Predicted effects of edits to an antibody Fv that binds a bacterial Sigma 54 modulation / S30EA ribosomal protein

The binder covered a surface of the target built mainly from loops, with helix and strand residues at its edges. Nonpolar side chains, some of them aromatic, lay there close to both acidic and basic ones, so the patch offered grease and charge within a short distance. The target was a bacterial Sigma 54 modulation protein / S30EA ribosomal protein, and the binder was an antibody Fv with a heavy chain (HC) and a light chain (LC). Every structure and every effect on binding described here was computed, not measured. Residues are numbered sequentially along each chain shown.

Target sequence: MQVSFVQRQFNASDELKKLIEDKAERRFGHLLPDDSEIRVLLATEKAKTVFEVSVTTWGEIFKSQETTADLYPIIDVVFEKVERQIQKKKDMFQERRTGGRR

Starting binder sequence: VH: QVQLQESGPGLVKPSETLSVTCTVSGGPVIDPFISLGWIRQPPGKGLEWIGSIGSSGRPYYNPSLKSRVTISVDTSKNQFSLKLSSVTAADTAVYYCARKDHKFGSSPDDSGTTFISHWGQGTLVTVSS VL: DIQMTQSPSTLSASVGDSVTITCRASQSISSRLAWYQQKPGKAPKLLIYKASNLQSGVPSRFSGSGSGTEFTLTISSLQPDDFATYYCQQGYRFPYTFGQGTKLEIK

This is the structural model for those sequences.
Amino acid sequence: MQVSFVQRQFNASDELKKLIEDKAERRFGHLLPDDSEIRVLLATEKAKTVFEVSVTTWGEIFKSQETTADLYPIIDVVFEKVERQIQKKKDMFQERRTGGRR
Amino acid sequence: QVQLQESGPGLVKPSETLSVTCTVSGGPVIDPFISLGWIRQPPGKGLEWIGSIGSSGRPYYNPSLKSRVTISVDTSKNQFSLKLSSVTAADTAVYYCARKDHKFGSSPDDSGTTFISHWGQGTLVTVSS
Amino acid sequence: DIQMTQSPSTLSASVGDSVTITCRASQSISSRLAWYQQKPGKAPKLLIYKASNLQSGVPSRFSGSGSGTEFTLTISSLQPDDFATYYCQQGYRFPYTFGQGTKLEIK
């Protein structure tokens, strides 16, 4: 899977990008097929940071965004919210394969 | 059981378009846990990944070929196809279609993986005047 | 692109030997490595996925190990049927890439 960054009035350090890339692998590496794309938005708005993670997979976009004065504590919150959406969709696919019945 | 069979022209003239079709039996061409791919092997040489397409319908191509490659799926015929434009002698190869399975991990520490579970028999395409 | 380098390029061994083929990635690929066997005139066949998982129907004398950048394929008690070319392949990032191959020749 590929992680790309969109930065608007924000200049992420290489360390921050590496941190985010490593978290994406840990959070999504067990969930996503090989044709998945991850887009990370980092933007400054009114002295706060906008942080968004968007995952495109299965022809669908799964995303969550937060606006915060302090970026580091919310990185995992955003990833977790996106992970829950992906897991729900994956579970729906597995249910369809079994015919949704017992 | 899943089987893949390539079909194509065998001979293509330089500057023309190479076209190969893969017919899949024993399984679907659209599935959220699989993707379909093309690999080629020049005679006596190694393997080169050309590209793949998954359930989203969005293809991914090797950057070395990207401007010349099209992969498409025909669900009504249970087929997927490769087109490679503007061919040269360097494009002479055995062309394999492939089914790639995704195996999910059980936890964040057990990453998922994608691998080629099934290969077609291959079809040689020669680019010659 | 992630380059995959196999060694050796050619390996000669006798039936009953144990042999090891190595595969090195130019950057970490976690455990997302597969091994394929290809006999002359045939399509490749999957042996091992996720570095160490044996594919169904593959003899237990085949084993794989490694993670990160260094990986090995081991064939214990080499059989005549094992004469083939072996390829590693990373499944971490597009474009997927293969090692250049290791030709296993039986003396």

In the starting model, HC Asp31, HC Arg58, HC Lys100, HC Asp109 and LC Arg32 formed salt bridges with target Arg97, Glu37, Asp34, Arg26 and Glu25, respectively. HC Phe33 lay against target Phe93, and HC Phe104 against target Leu31, Trp58 and Lys90. HC Gly105 and HC Gly112 paired backbone to backbone with target His30 and Gly29. This design was the first running best.

The first variant combined HC Asp31Glu with HC Lys100Asn, and taken together these edits appeared, by prediction, to disfavor binding strongly. The running best was kept. HC Asp31 had bridged target Arg97, and HC Lys100 had bridged target Asp34; the variant's own contacts could not be modelled reliably. Asn carries no charge, so loss of the pairing with Asp34 may have contributed, whereas Glu kept the acid at position 31.

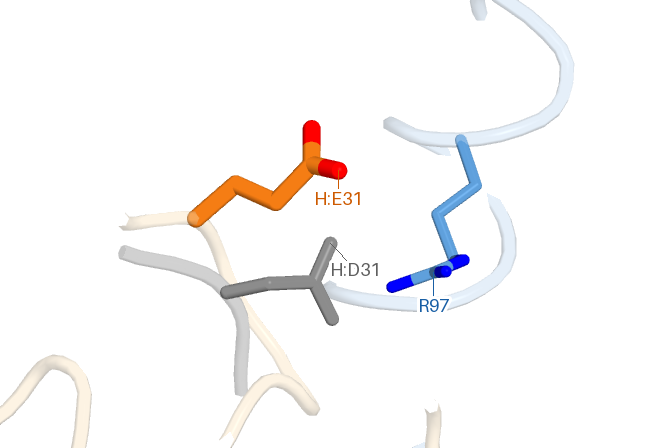
HC Asp31Glu beside target Arg97, with the old side chain in gray, the new one in orange and the target residue in blue; the variant is laid onto the earlier design's pose. Throughout, dashed lines are the polar contacts of just the one model drawn; the description keeps to bonds found in a majority of the models.

Variant: HC Ser35Asn, HC Tyr60Thr, HC Pro108Glu and LC Arg32Lys. Verdict: strongly destabilizing for binding, as predicted, and none of the four was carried forward. HC Tyr60 had rested on target Asp35 and hydrogen-bonded to its backbone and to Glu37, HC Pro108 had lain against target Arg26 and His30, and LC Arg32 had bridged Glu25 and bonded to the backbone of Gly29. HC Ser35 had only grazed Asp34. The new pose was uncertain. Thr lacks the aromatic ring of Tyr, which may have cost contact at Asp35, but the edits were not separated.

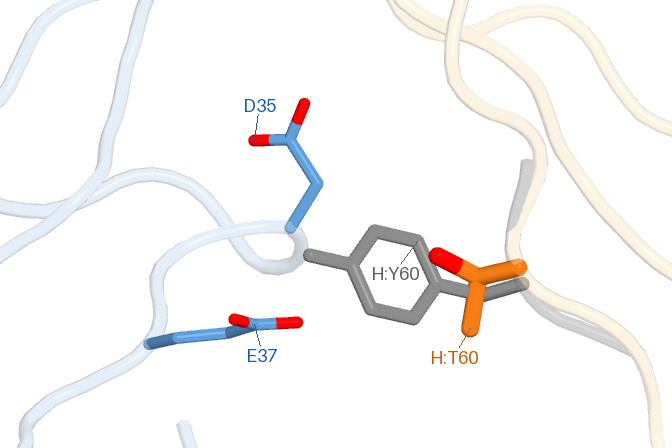
HC Tyr60Thr with target Asp35 and Glu37, the variant laid onto the earlier design's pose.

When introduced into this binder, HC Ser111Leu and HC Thr114His were together predicted to impair binding to the target by a wide margin, and the running best stood. HC Ser111 had made slight contact with target Glu25, Gly29 and His30, while HC Thr114 had sat against Asp34. Both replacements were larger, so crowding is a plausible cause, though no trustworthy model of the new contacts was available to show it.

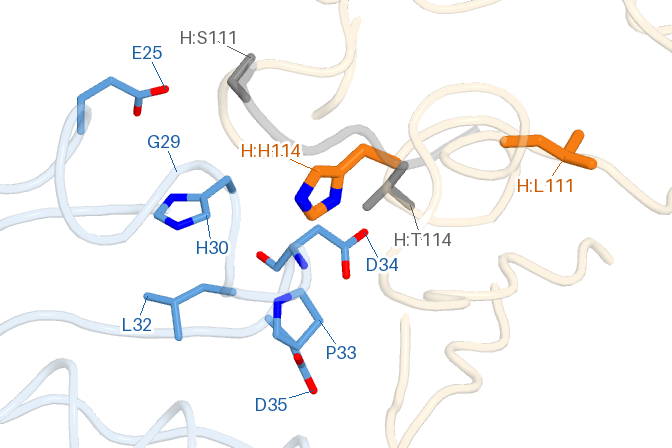
HC Thr114His and HC Ser111Leu with target residues including Gly29, His30, Pro33 and Asp34, the variant laid onto the earlier design's pose.

HC Ser56Lys, HC Arg58Tyr, HC Pro108Arg and LC Arg32Ile, made together, greatly weakened predicted binding, and all four were dropped. HC Ser56 had been a light neighbor of target Asp35 and Gly59, and HC Pro108 had covered Arg26 and His30. HC Arg58 and LC Arg32 had supplied the salt bridges to Glu37 and Glu25. Tyr and Ile carry no positive charge, so neither could keep its bridge, which probably hurt. How much each edit mattered remained unknown, as did the new contacts.

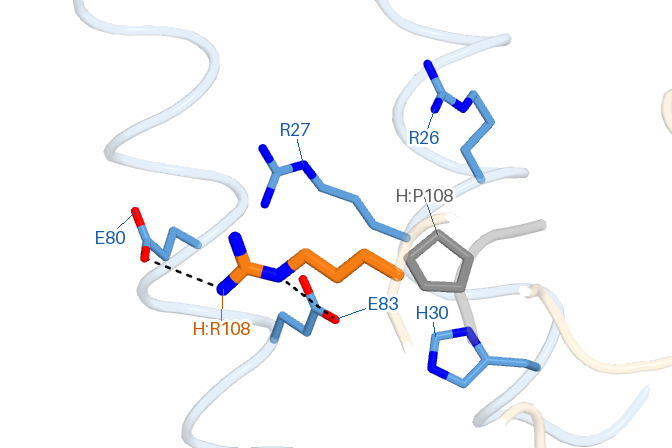
HC Pro108Arg with target Arg26, Arg27, His30, Glu80 and Glu83.

As a result of HC Phe33Tyr and LC Arg93Lys, affinity toward the target was predicted to be lost, plainly but less drastically than with a large drop. The running best did not change. HC Phe33 had lain against target Phe93, Gln94 and Arg97, and the LC Arg93 side chain had hydrogen-bonded to the backbone of Met1. Tyr adds a polar hydroxyl to a largely nonpolar contact, a possible cost, but the variant's pose was unclear and the two edits were not isolated.

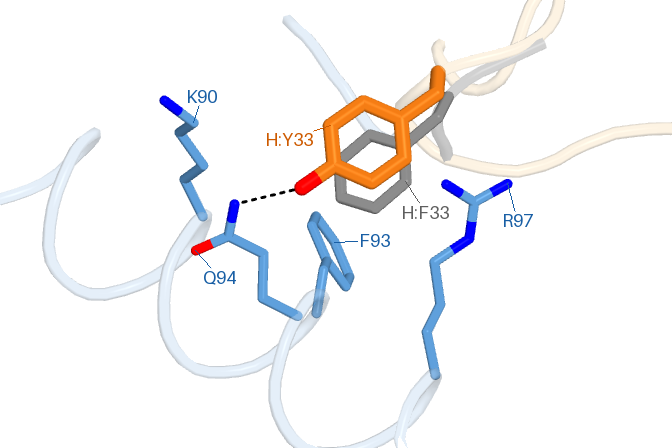
HC Phe33Tyr with target Lys90, Phe93, Gln94 and Arg97.

The next variant carried HC His102Phe and HC Lys103Ser; taken as a pair, they appeared, by prediction, to disfavor binding, and neither was retained. The HC His102 side chain had hydrogen-bonded to the backbone of target Leu32 and lain against Leu32 and Pro33, while HC Lys103 had no lasting contact with the target. Phe cannot make that hydrogen bond, which may have mattered. With the new arrangement unresolved, an indirect effect of the edit at position 103 could not be excluded.

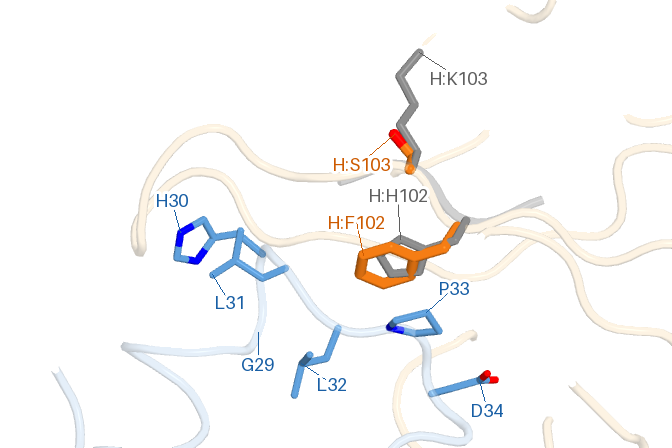
HC His102Phe and HC Lys103Ser with target residues including His30, Leu31, Leu32 and Pro33.

Variant: HC Gly54Ala and HC Ser56Arg. Verdict: destabilizing for binding, according to the prediction, so the running best was left as it was. HC Gly54 had brushed target Asp35, and HC Ser56 had brushed Asp35 and Gly59. An Arg near an acid might have been expected to help. The modelled contacts did not explain why it did not, since the variant's placement was uncertain.

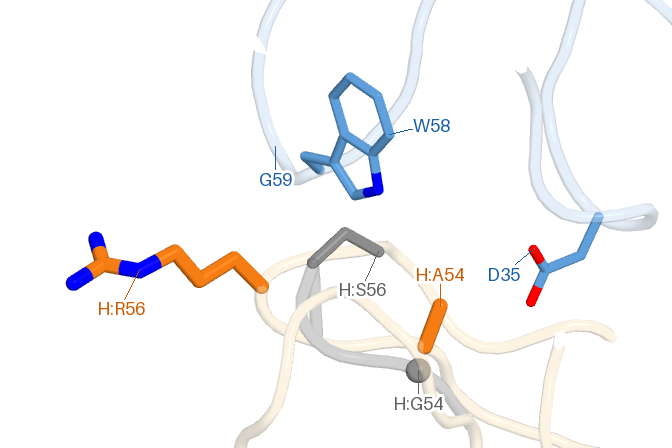
HC Ser56Arg and HC Gly54Ala with target Asp35, Trp58 and Gly59.

When introduced into this binder, HC Ser111Asp and LC Tyr92His were predicted to impair binding to the target severely, and both were discarded. HC Ser111 had been in marginal contact with target Glu25, Gly29 and His30, and LC Tyr92 with Met1 and Glu25. Asp placed a second acid near Glu25, so repulsion may have contributed. The replacement contacts were not resolved, and the share owed to LC Tyr92His was unknown.

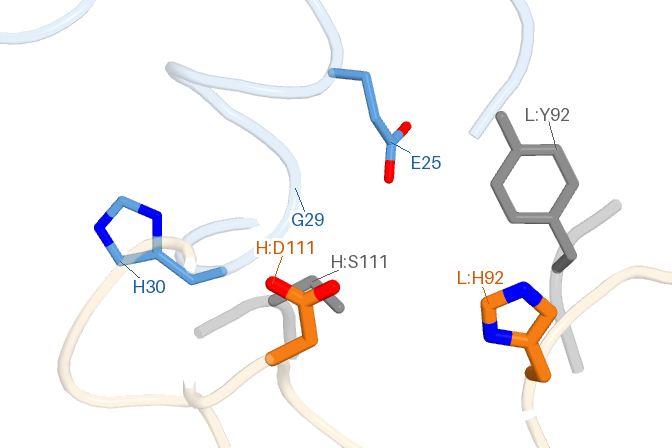
HC Ser111Asp and LC Tyr92His, with target Glu25, Gly29 and His30 drawn.

HC Gly54Pro, HC Lys100Glu, HC Gly112Ala and LC Arg32Asn together weakened predicted binding by a large margin, leaving the running best in place. HC Gly54 had made only slight contact with target Asp35, and HC Gly112 had paired its backbone with that of Gly29. HC Lys100 and LC Arg32 had bridged Asp34 and Glu25. Glu at position 100 set an acid against an acid, a likely penalty, but one of four simultaneous changes in a poorly defined pose.

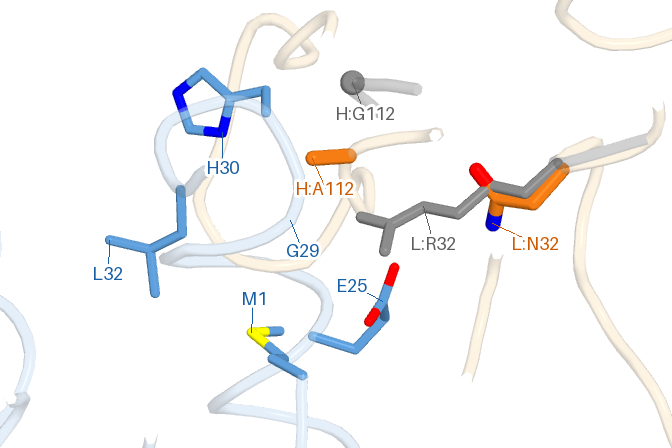
HC Gly112Ala and LC Arg32Asn with target Met1, Glu25, Gly29, His30 and Leu32, the variant laid onto the earlier design's pose.

As a result of HC Phe33Leu, HC His102Phe, LC Tyr92Met and LC Arg93Asn, affinity toward the target was predicted to be gained, and all four edits entered the running best. HC Leu33 lay against target Trp58, Phe93 and Arg97, no longer reaching Gln94. HC Phe102 gave up the hydrogen bond of His but covered Leu31, Leu32 and Pro33. LC Met92 only skimmed Asp34, and LC Asn93 lost the contact with Met1. Elsewhere, the HC Pro32 backbone bond to Trp58 and the HC Lys100 bridge to Asp34 disappeared. Nonpolar contact around Leu31 to Pro33 may have outweighed these losses, though no edit was tested alone.

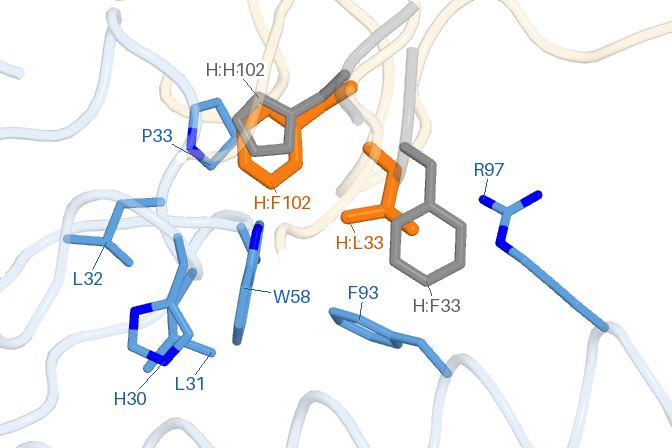
HC Phe33Leu and HC His102Phe with target residues including Leu31, Leu32, Pro33, Trp58 and Phe93.

A further variant held HC Ser106Leu, HC Pro108Leu, HC Ser111Asp and LC Arg32Lys, which as a set appeared, by prediction, to disfavor binding strongly; the new running best was retained. There, HC Ser106 had no settled contact, HC Pro108 rested on target Arg26 and His30, HC Ser111 lightly met Gly29 and His30, and LC Arg32 bridged Glu25. Lys kept the positive charge, so loss of charge at that position could not explain the result. The variant's contacts were too uncertain to say more.

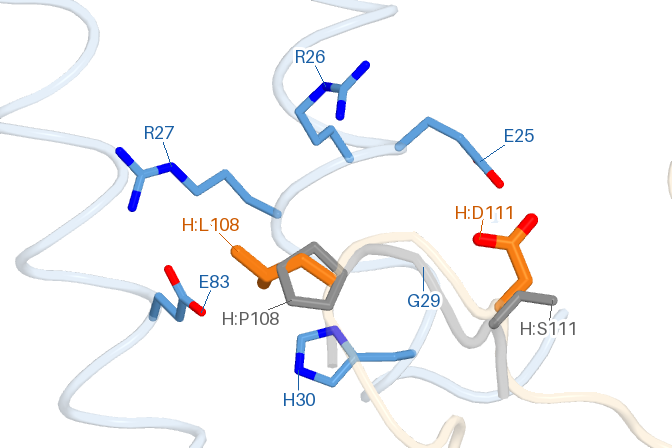
HC Pro108Leu and HC Ser111Asp with target residues including Glu25, Arg26, Gly29 and His30.

Variant: HC Ser55Gly, HC Gly112Asn, HC Thr114Ile and LC Tyr96Arg. Verdict: destabilizing for binding, as predicted, and the running best was unaltered. HC Gly55 added only a faint touch at target Asp35 to those at Trp58 and Gly59. HC Asn112 lay against His30 but lost the backbone pairing with Gly29, and HC Ile114 pressed more firmly on Asp34. LC Arg96 exchanged the hydrogen bond of Tyr to Asp34 for a salt bridge. The HC Asp109 bridge to Arg26 was also lost. The lost polar contacts may have outweighed the new charge pair.

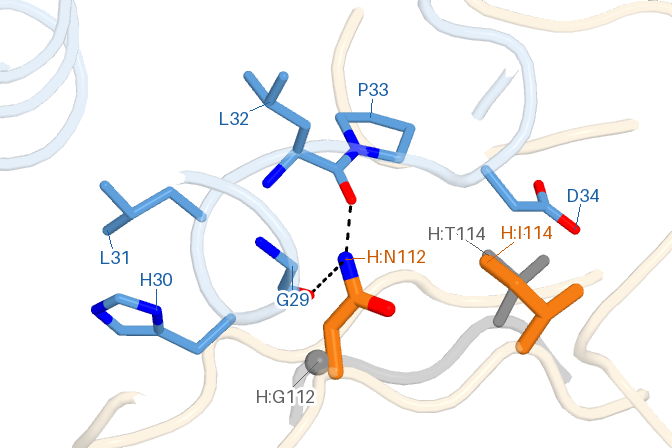
HC Gly112Asn and HC Thr114Ile with target residues including Gly29, His30, Pro33 and Asp34.

When introduced into this binder, HC Phe102Tyr and HC Gly112Tyr were predicted to impair binding to the target greatly, and neither was adopted. HC Phe102 had covered target Leu31, Leu32 and Pro33, and HC Gly112 had paired backbone to backbone with Gly29. A bulky Tyr in place of Gly may have crowded that close approach. The pose was not dependable, and the edits were not separated.

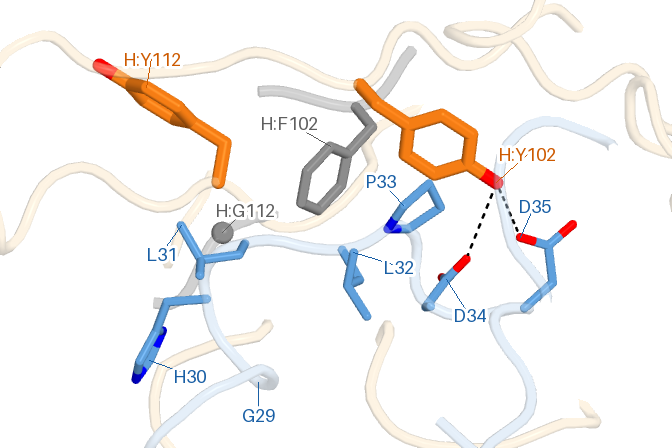
HC Phe102Tyr and HC Gly112Tyr with target residues including Gly29, His30, Leu32 and Pro33.

HC Ser107Ala and LC Tyr96Lys together improved predicted binding, and both were carried forward. HC Ala107 met target His30 as faintly as Ser had. LC Lys96 still lay against Asp34 and replaced the hydrogen bond of Tyr with a salt bridge, while HC Pro108 lost its contact with Arg26. Opposite charge may have suited Asp34, yet Arg had formed the same bridge in a weaker variant, so the contacts did not settle the cause.

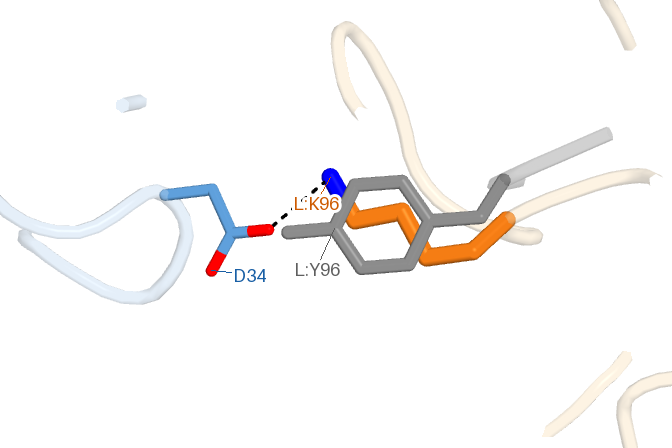
LC Tyr96Lys with target Asp34.

As a result of HC Gly112Ser and LC Lys96Thr, affinity toward the target was predicted to be gained by a large margin, and both edits joined the running best. HC Ser112 kept the backbone pairing with target Gly29, while its side chain hydrogen-bonded to the backbones of Gly29 and Leu32 and lay against His30. LC Thr96 gave up the bridge and merely skimmed Asp34. HC Phe104 gained Phe93, and LC Met92 and LC Asn93 both bonded to the Met1 backbone, the former through its own backbone. HC Pro32 and HC Leu33 left Trp58, and HC Arg58 left Glu37. The small polar Ser side chain plausibly helped, but its effect was not isolated from that of Thr.

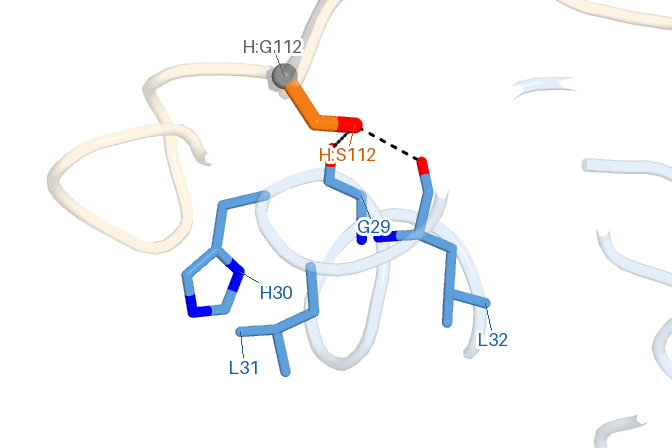
HC Gly112Ser with target Gly29, His30, Leu31 and Leu32.

This variant was the overall best, and it was predicted to bind far better than the starting design. It carried HC Phe33Leu, His102Phe, Ser107Ala and Gly112Ser, with LC Tyr92Met, Arg93Asn and Tyr96Thr.

Final binder sequence: VH: QVQLQESGPGLVKPSETLSVTCTVSGGPVIDPLISLGWIRQPPGKGLEWIGSIGSSGRPYYNPSLKSRVTISVDTSKNQFSLKLSSVTAADTAVYYCARKDFKFGSAPDDSSTTFISHWGQGTLVTVSS VL: DIQMTQSPSTLSASVGDSVTITCRASQSISSRLAWYQQKPGKAPKLLIYKASNLQSGVPSRFSGSGSGTEFTLTISSLQPDDFATYYCQQGMNFPTTFGQGTKLEIK

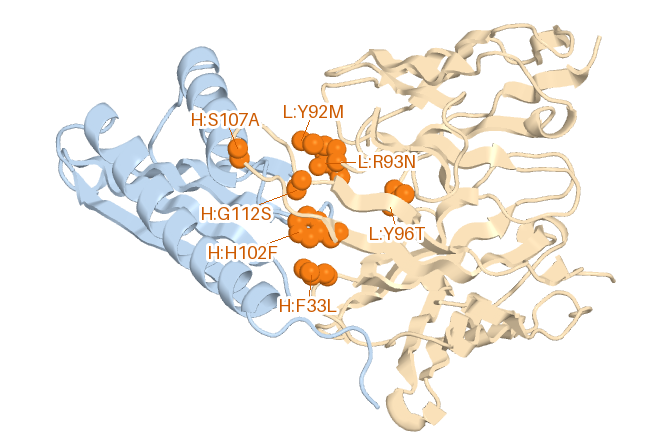
The whole final complex, with the target in pale blue, the binder in pale orange and the side chains that differ from the start as orange spheres.

For this target, the predictions favored a nonpolar center ringed by polar contacts. HC Phe104, never edited, lay against target Leu31, Trp58, Lys90 and Phe93, and HC Phe102 against Leu32 and Pro33. Phe at position 102 also appeared in one weaker variant, so its value may depend on its neighbors. Leu at HC 33 was compatible with Phe93 and Arg97.

Around that center, the predictions favored an acid at HC Asp31 for Arg97, Arg at LC 32 for Glu25 and the Gly29 backbone, and Tyr at HC 60 beside Asp35. Lys, Ile and Asn at LC 32 all occurred in much weaker variants, always with other edits. Lys at HC 100 suited Asp34, though one improved variant lacked that bridge. At HC 112, Ser was the favored replacement for Gly; Ala, Asn and Tyr appeared only in weaker combinations. Asn at LC 93 could reach the Met1 backbone. LC 96 remained open, since both Lys and Thr occurred in improved variants.

The predictions advised caution with Leu or Asp at HC 111, Lys or Arg at HC 56, Ala or Pro at HC 54, His or Ile at HC 114, and Glu, Arg or Leu at HC 108. All were tested in company, so these are warnings about combinations, not verdicts on single residues.